# Nanobody replacements at the surface of a bacterial acetyltransferase

The target is a bacterial acetyltransferase of the GNAT family. Its site spanned β-strands, adjoining loops and one face of a helix.

Target sequence: MHAFDIDKLRQPGVTFWSAWFGEEIAGCGALKRLDAWRGELKSMRVADAFLGRGVGRAMLEHLIAEARKRGMRSLWLETGSSAAFTPALRLYESAGFVRCGPFDGYTDDPFSVFMTREL

Starting nanobody: EVQLVESGGGLVQAGDSLRLSCTASGRTSSRAVIAWFRQAPGKEREFVSVILRKLDDTDYADSVRGRFSISADSAKNTVYLQMNSLKPEDTAVYYCAVPRPREFVDVFDPEEYAHWGQGTQVTVSS

Here is the predicted structure of the unmutated complex.
């Protein structure tokens, strides 16, 4: 009997995106597939020269679009709990993320905040 | 305007080490991301490692993590791939590449790369 090779039908497990303004790298972020329906945002960074210029939001919106394109139904993330991460937390909240418990093998950790949103 | 030249390939035995070099010429800003890919006979080109120099970040395919190390020497416009504990399955032509200029680039995807070197053959005998 037929079978499509299931590996040929799979989406990549991780994509790692760099964001560019002209020929200058401005930031990066990764989208990791957790399972058929869930994705994880990882490795979100903005280059120092581009801080405060909307790169974080642009990367986040790009990864949300990629997650939808790949059929994911929710996104998950872990970030730091200290004051240094307040801008990231505000960005995620403004994009519809809400706080949640640990996921995907993470453990409860006072230095971590976990968030999720439906797509 | 970017030219890439790989070197350092050869025939070695399993367990040996090799160091590949990728020397870039042309516009310096285009060298912020340099990746290594490899292609074994009859297979598609696959991601090996990447360096994002201005973000001080590196990454590796799972099959080489812990054995390969990517680094850069800005004085010589050269990126290195140190390959330790080589296995027969590492046999391939190794390419360095820089991505095409786009707003968002998936650095693991070979289709995102516009400039490629000629390749250097690595053969690992058992």
């Amino acid at each position: 009997m037929h079978a499509f090779d299931i590996d040929k039908l799979r989406q990549p497990g991780v994509t790692f995106w760099s964001a560019w303004f002209g020929e200058e790298i401005a930031g990066c972020g990764a989208l990791k597939r957790l399972d058929a329906w869930r994705g994880e945002l990882k490795s979100m960074r903005v280059a120092d020269a581009f801080l405060g210029r909307g790169v974080g939001r642009a990367m986040l919106e790009h990864l949300i679009a990629e997650a939808r394109k790949r059929g994911m139904r929710s996104l998950w993330l872990e970030t730091g709990s200290s004051a240094a991460f307040t801008p990231a937390l505000r960005l995620y909240e403004s994009a519809g993320f809400v706080r949640c418990g640990p996921f995907d093998g993470y453990t409860d950790d006072p230095f971590s905040v976990f968030m999720t949103r439906e797509l | 305007e970017v030219q890439l030249v790989e070197s350092g390939g050869g025939l070695v035995q399993a367990g040996d080490s090799l160091r590949l070099s990728c020397t870039a010429s042309g516009r310096t800003s285009s060298r912020a991301v340099i990746a290594w890919f490899r292609q074994a006979p009859g297979k598609e080109r696959e991601f090996v490692s990447v360096i994002l120099r201005k973000l001080d970040d590196t990454d590796y395919a799972d099959s080489v993590r812990g054995r390969f190390s990517i680094s850069a020497d800005s004085a010589k416009n050269t990126v290195y791939l140190q390959m330790n504990s080589l296995k027969p399955e590492d046999t391939a032509v190794y390419y360095c590449a820089v991505p095409r200029p786009r707003e968002f680039v998936d650095v693991f995807d070979p289709e995102e790369y516009a400039h490629w070197g000629q390749g250097t053959q690595v053969t690992v005998s058992s």

The effects described here come from a structural model, so both structures and outcomes are unverified predictions. Numbering is sequential along each chain, rather than following an antibody scheme.

Initially, the nanobody's CDR3 paired its backbone with the target strand running from F16 to W20. CDR2 lay against target I25 and C28, and CDR1 reached target E23. Each candidate carried replacements in the nanobody and was compared with the current lead, at first the starting design.

## The CDR3 strand and its surroundings

D57→Y + E103→Y + F108→R was predicted to be tolerated, leaving the lead unchanged. In CDR2, Y57 settled against target F16 and R45 and hydrogen-bonded to S43. In CDR3, Y103 kept the backbone bond to target W20, but R108 lacked the phenylalanine's contacts with target T15 and F16. Gains and losses may have cancelled.

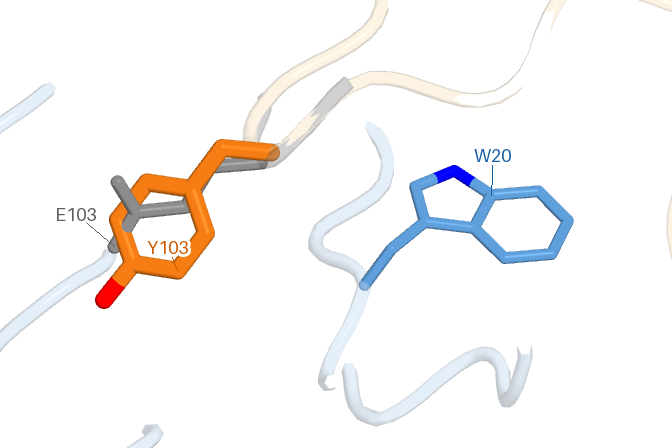
E103→Y beside target W20, with the old side chain in gray, the new one in orange and target residues in blue. Dashes in these pictures mark polar contacts in a single prediction; the text counts only contacts that most of the models share.

F104→Y + E112→T was predicted to diminish binding sharply, and the candidate could not be placed reliably. Nanobody F104 had rested between the target's strand (W17, A19) and helix (A58, M59, H62), while E112 only grazed target W17. Either replacement could have been responsible.

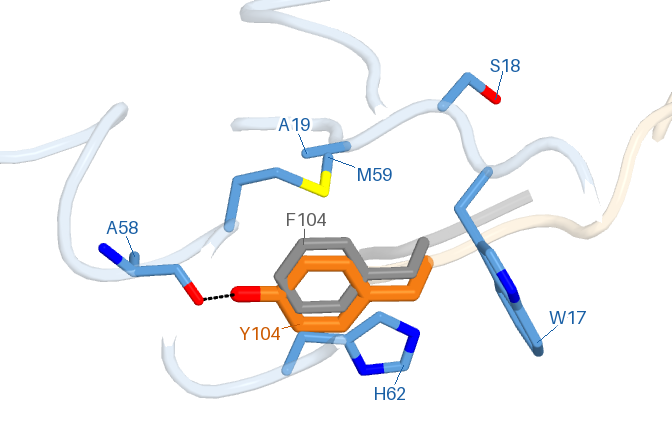
F104→Y near target W17, A19, M59 and H62.

R27→L + R102→W + E103→M underperformed badly in silico, with no dependable binding geometry. Leucine could not maintain the salt bridge from CDR1 to target E23, and tryptophan added bulk where arginine had only brushed target W20. Their separate effects remained unknown.

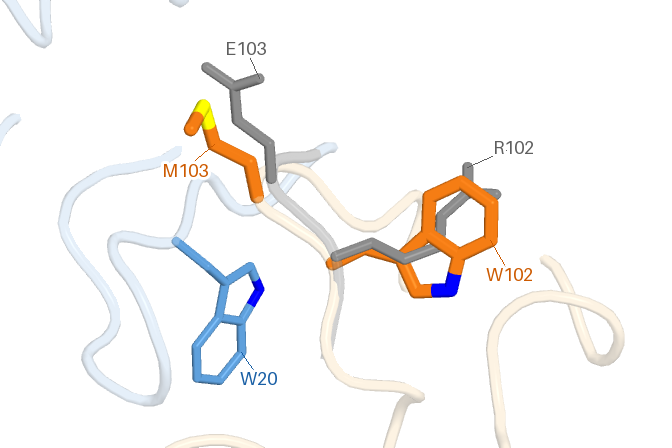
R102→W + E103→M near target W20, overlaid on the earlier design's pose.

L52→F + E103→K + F108→W was predicted to be highly damaging, leaving the complex uncertain. L52 in CDR2 had fitted among target F16, I25 and C28, and F108 against target V14, T15 and F16. Larger side chains may have crowded these surfaces.

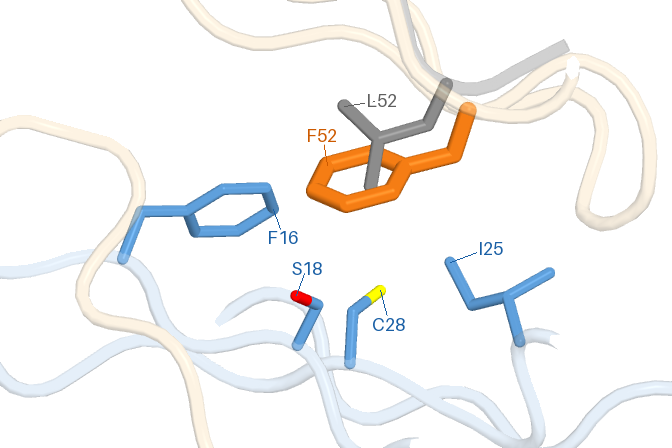
L52→F among target F16, S18, I25 and C28.

With F104→L + D106→I, predicted binding fell steeply and no trustworthy arrangement emerged. Leucine removed the ring beside the target helix, while isoleucine could not reproduce the aspartate's hydrogen bond to the backbone of target F16.

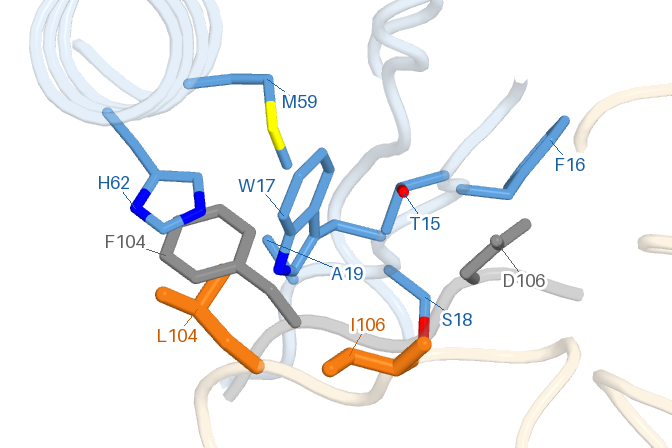
F104→L + D106→I near target T15, F16, W17, M59 and H62.

F104→H + D106→H also underperformed severely in silico, without a settled pose. Histidine kept a ring at nanobody position 104, but a smaller, more polar one, perhaps a poor match for target A19 and M59. The second histidine may also have contributed.

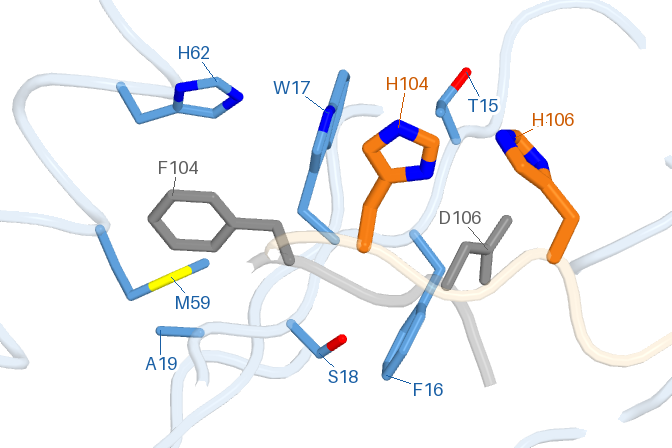
F104→H + D106→H near target F16, W17, A19, M59 and H62.

## CDR2 and CDR3 facing target R45 and W17

D56→R + D106→R was predicted to boost binding and became the current lead. D56 in CDR2 had only skimmed target R45, whereas R56 formed a salt bridge with target D48. R106 stayed against target T15 and W17, although the hydrogen bond to F16 disappeared. Nanobody F47 also reached target R10, and nanobody D59 bonded to the backbone of target L9 and R10. These additions plausibly outweighed the losses.

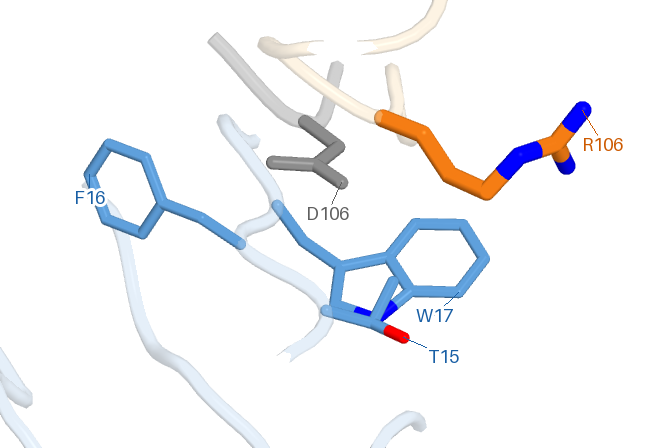
D106→R beside target T15, F16 and W17.

D57→E + E103→R + V105→T outperformed that lead in silico, and all three replacements were carried forward. The longer E57 formed a salt bridge with target R45, which aspartate had scarcely reached. R103 preserved the backbone bond to target W20. Threonine, shaped like valine but bearing a hydroxyl, kept the strand pairing at position 105 and added hydrogen bonds to target S18 and W20. Better polar matching was a likely explanation.

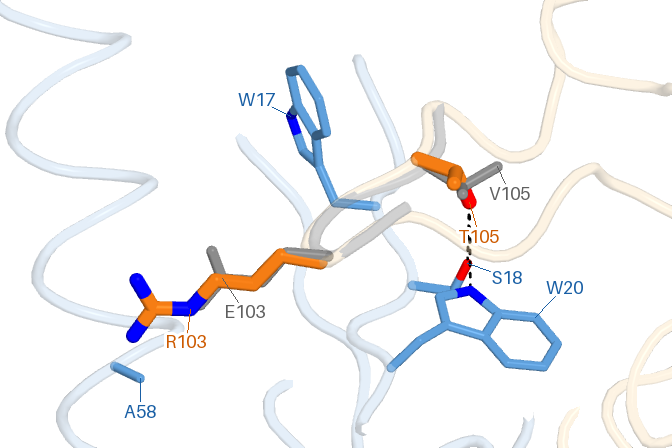
V105→T + E103→R near target W17, S18 and W20.

## Along the target strand from F16 to W20

F104→E + T105→L was predicted to be very damaging and yielded no credible complex. Glutamate introduced charge where a ring had met a largely nonpolar target patch, and leucine removed the hydroxyl facing target S18 and W20.

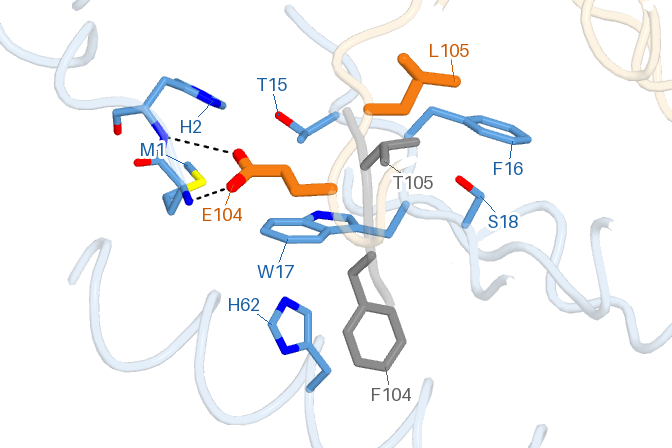
F104→E + T105→L near target F16, W17, S18 and H62.

F104→H + R106→L fell far short of the current lead in silico, its placement unresolved. Histidine again replaced the ring beside the target helix, while leucine shortened and neutralized the side chain lying on target T15 and W17. Histidine's recurrence cast suspicion on it, though it was never tested alone.

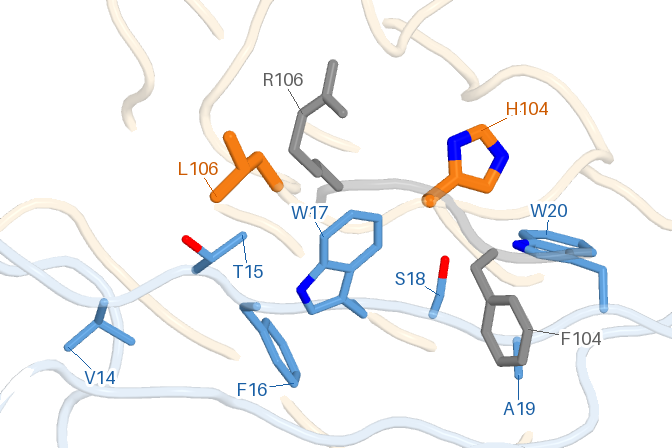
F104→H + R106→L near target T15, W17 and A19, overlaid on the earlier design's pose.

R102→V + F104→Y was predicted to be neutral, so the lead stayed. Valine, like arginine, hardly engaged target W20. Y104 lost contact with target W17 but remained against A19, M59 and H62 and hydrogen-bonded to the backbone of A58. Tyrosine could therefore fit, suggesting that its earlier setback involved E112→T or the different lead.

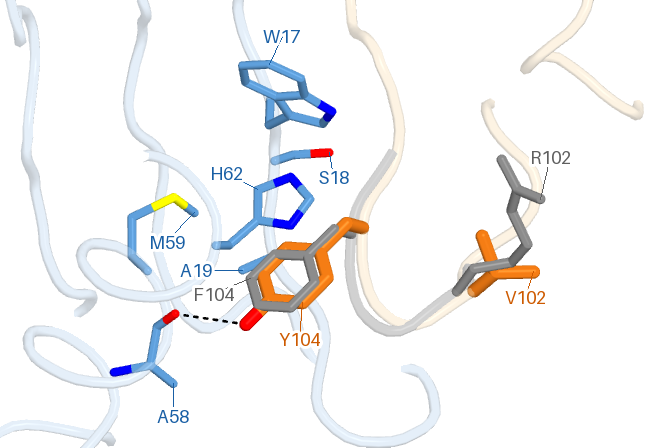
R102→V + F104→Y near target A19, A58, M59 and H62.

For L52→I + R106→W + V107→Y, the prediction was greatly diminished binding, with no reliable docking. Nanobody V107 had paired with the backbone of target F16 and nestled against F16, W17 and S18. Adjacent large rings may have disrupted this fit, although isoleucine also changed the shape facing target F16 and I25.

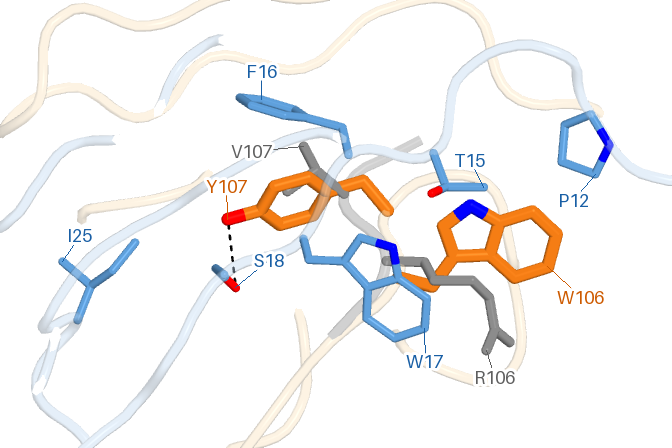
R106→W + V107→Y near target T15, F16, W17 and S18.

S29→G + F104→N + V107→A was predicted to be strongly damaging, and the binding mode became unclear. Glycine removed the CDR1 hydroxyl that had bonded to the backbone of target E23. Asparagine and alanine offered less nonpolar surface to the target's helix and strand, probably loosening the fit.

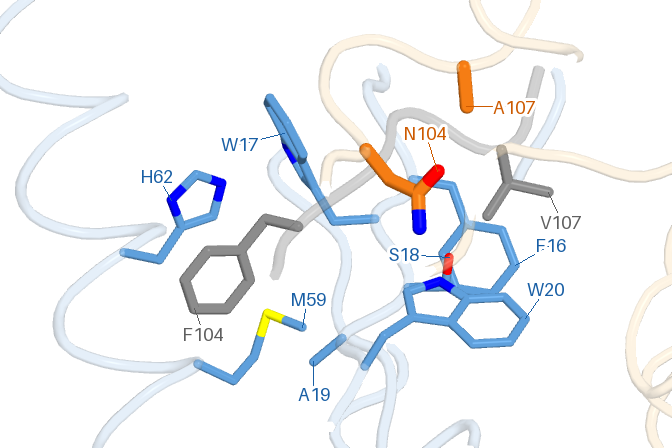
F104→N + V107→A near target F16, W17, A19 and M59, overlaid on the earlier design's pose.

R103→Y + T105→V + R106→D underperformed by a wide margin in silico. Strand pairing survived, and D106 recovered its bond to target F16. However, the threonine's hydrogen bonds vanished, nanobody R56 lost its salt bridge to target D48, and nanobody V107 drew away from target W17 and S18. Restoring starting residues appeared to affect both loops, though the tyrosine's share was unknown.

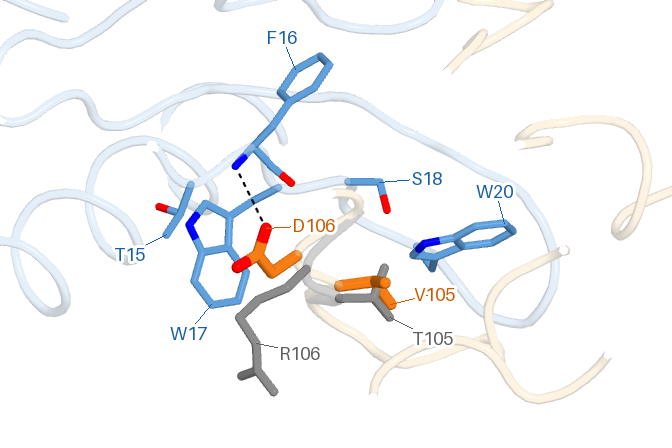
T105→V + R106→D along target T15, F16, W17, S18 and W20.

## CDR2 and the surfaces around target F16

E57→V + T58→I was predicted to be advantageous and became the current lead. V57 gave up the salt bridge to target R45 but lay against both R45 and F16. T58 had made no lasting contact, whereas I58 met target F4 and I6 and paired its backbone with D5 and D7. Nanobody I51 and R56 also reached target F4, and R56 bonded to the backbone of target D5. Both new side chains favor extended backbones, which may have helped CDR2 pair with the target's N-terminal segment.

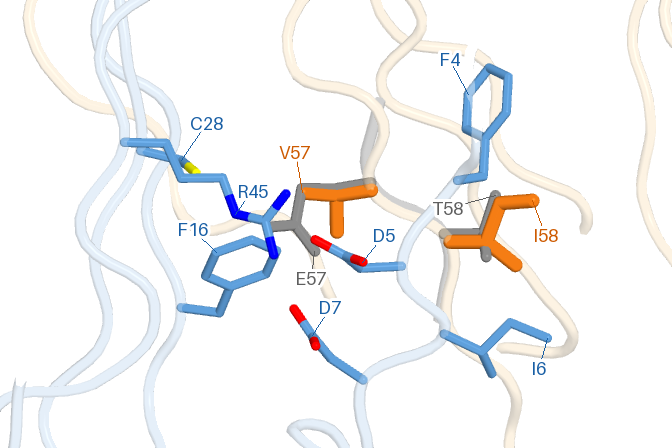
E57→V + T58→I near target F4, D5, I6, D7, F16 and R45.

P101→V + F108→M was predicted to diminish binding and was set aside. In CDR3, valine kept the proline's contact with target E23 but lost W20, while methionine kept target R10 and F16 but lost L9. CDR2 contacts thinned too. The more rigid originals may have held the interface in shape.

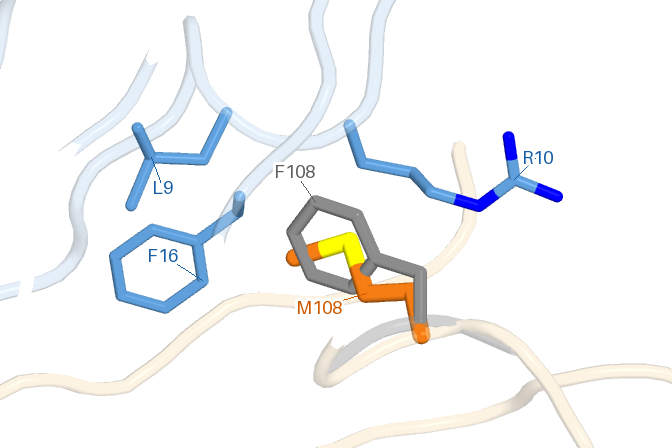
F108→M beside target L9, R10 and F16.

R56→K + V57→L left predicted binding essentially unchanged and was not adopted. Lysine lost the salt bridge to target D48, but hydrogen-bonded to target H2 and R45 and kept the backbone pairing with D5. Leucine retained target F16 and R45 and added D7. The exchanges apparently balanced.

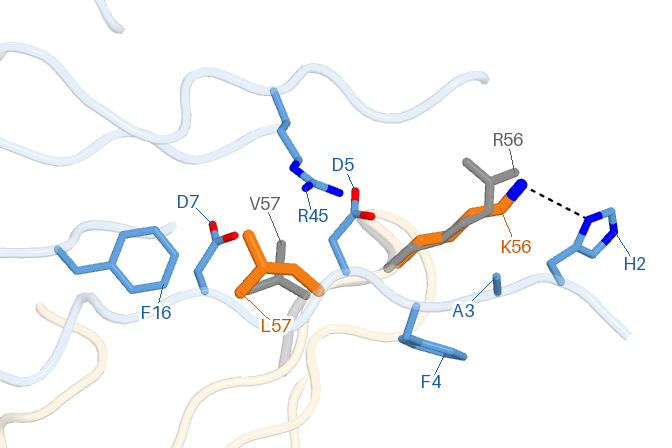
R56→K + V57→L near target H2, F4, D5, D7, F16 and R45.

L52→F + T105→Y underperformed heavily in silico, with no convincing pose. Phenylalanine again enlarged the side chain facing target F16 and I25, and tyrosine's hydroxyl lay much farther from the backbone than the one that had bonded to target S18 and W20. Crowding at either position was plausible.

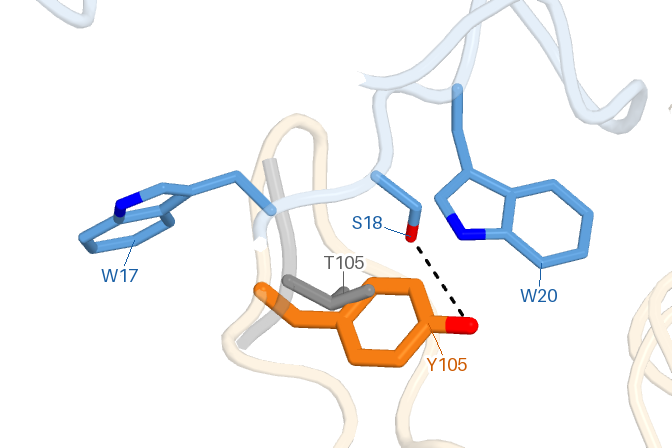
T105→Y beside target W17, S18 and W20.

## The whole interface

The best design carried D56→R + D57→V + T58→I + E103→R + V105→T + D106→R. It far outperformed the starting nanobody in silico, with a confidently modelled interface.

Final nanobody: EVQLVESGGGLVQAGDSLRLSCTASGRTSSRAVIAWFRQAPGKEREFVSVILRKLRVIDYADSVRGRFSISADSAKNTVYLQMNSLKPEDTAVYYCAVPRPRRFTRVFDPEEYAHWGQGTQVTVSS

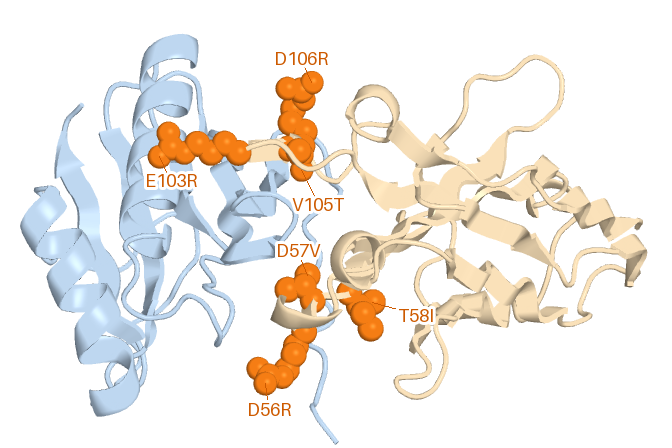
The final complex, with the target in pale blue, the nanobody in pale orange and side chains differing from the start as orange spheres.

The predictions favored backbone pairing in two places: nanobody positions 103, 105 and 107 along target W20, S18 and F16, and nanobody positions 56 and 58 along target D5 and D7.

In CDR3, they favored phenylalanine or, depending on context, tyrosine at 104 against the target helix, a small hydroxyl-bearing residue at 105, arginine at 106 and compact valine at 107. P101 and F108 seemed worth keeping, while positions 102 and 103 accepted some variety. In CDR2, the preference was for leucine at 52, a basic residue at 56, valine or leucine at 57, and isoleucine at 58 against target F4 and I6.

The predictions disfavored candidates with smaller or charged residues at nanobody position 104, large rings at 52, 105 or 107, or side chains unable to keep CDR1's polar bonds to target E23. Because replacements were always combined, each preference remained an inference.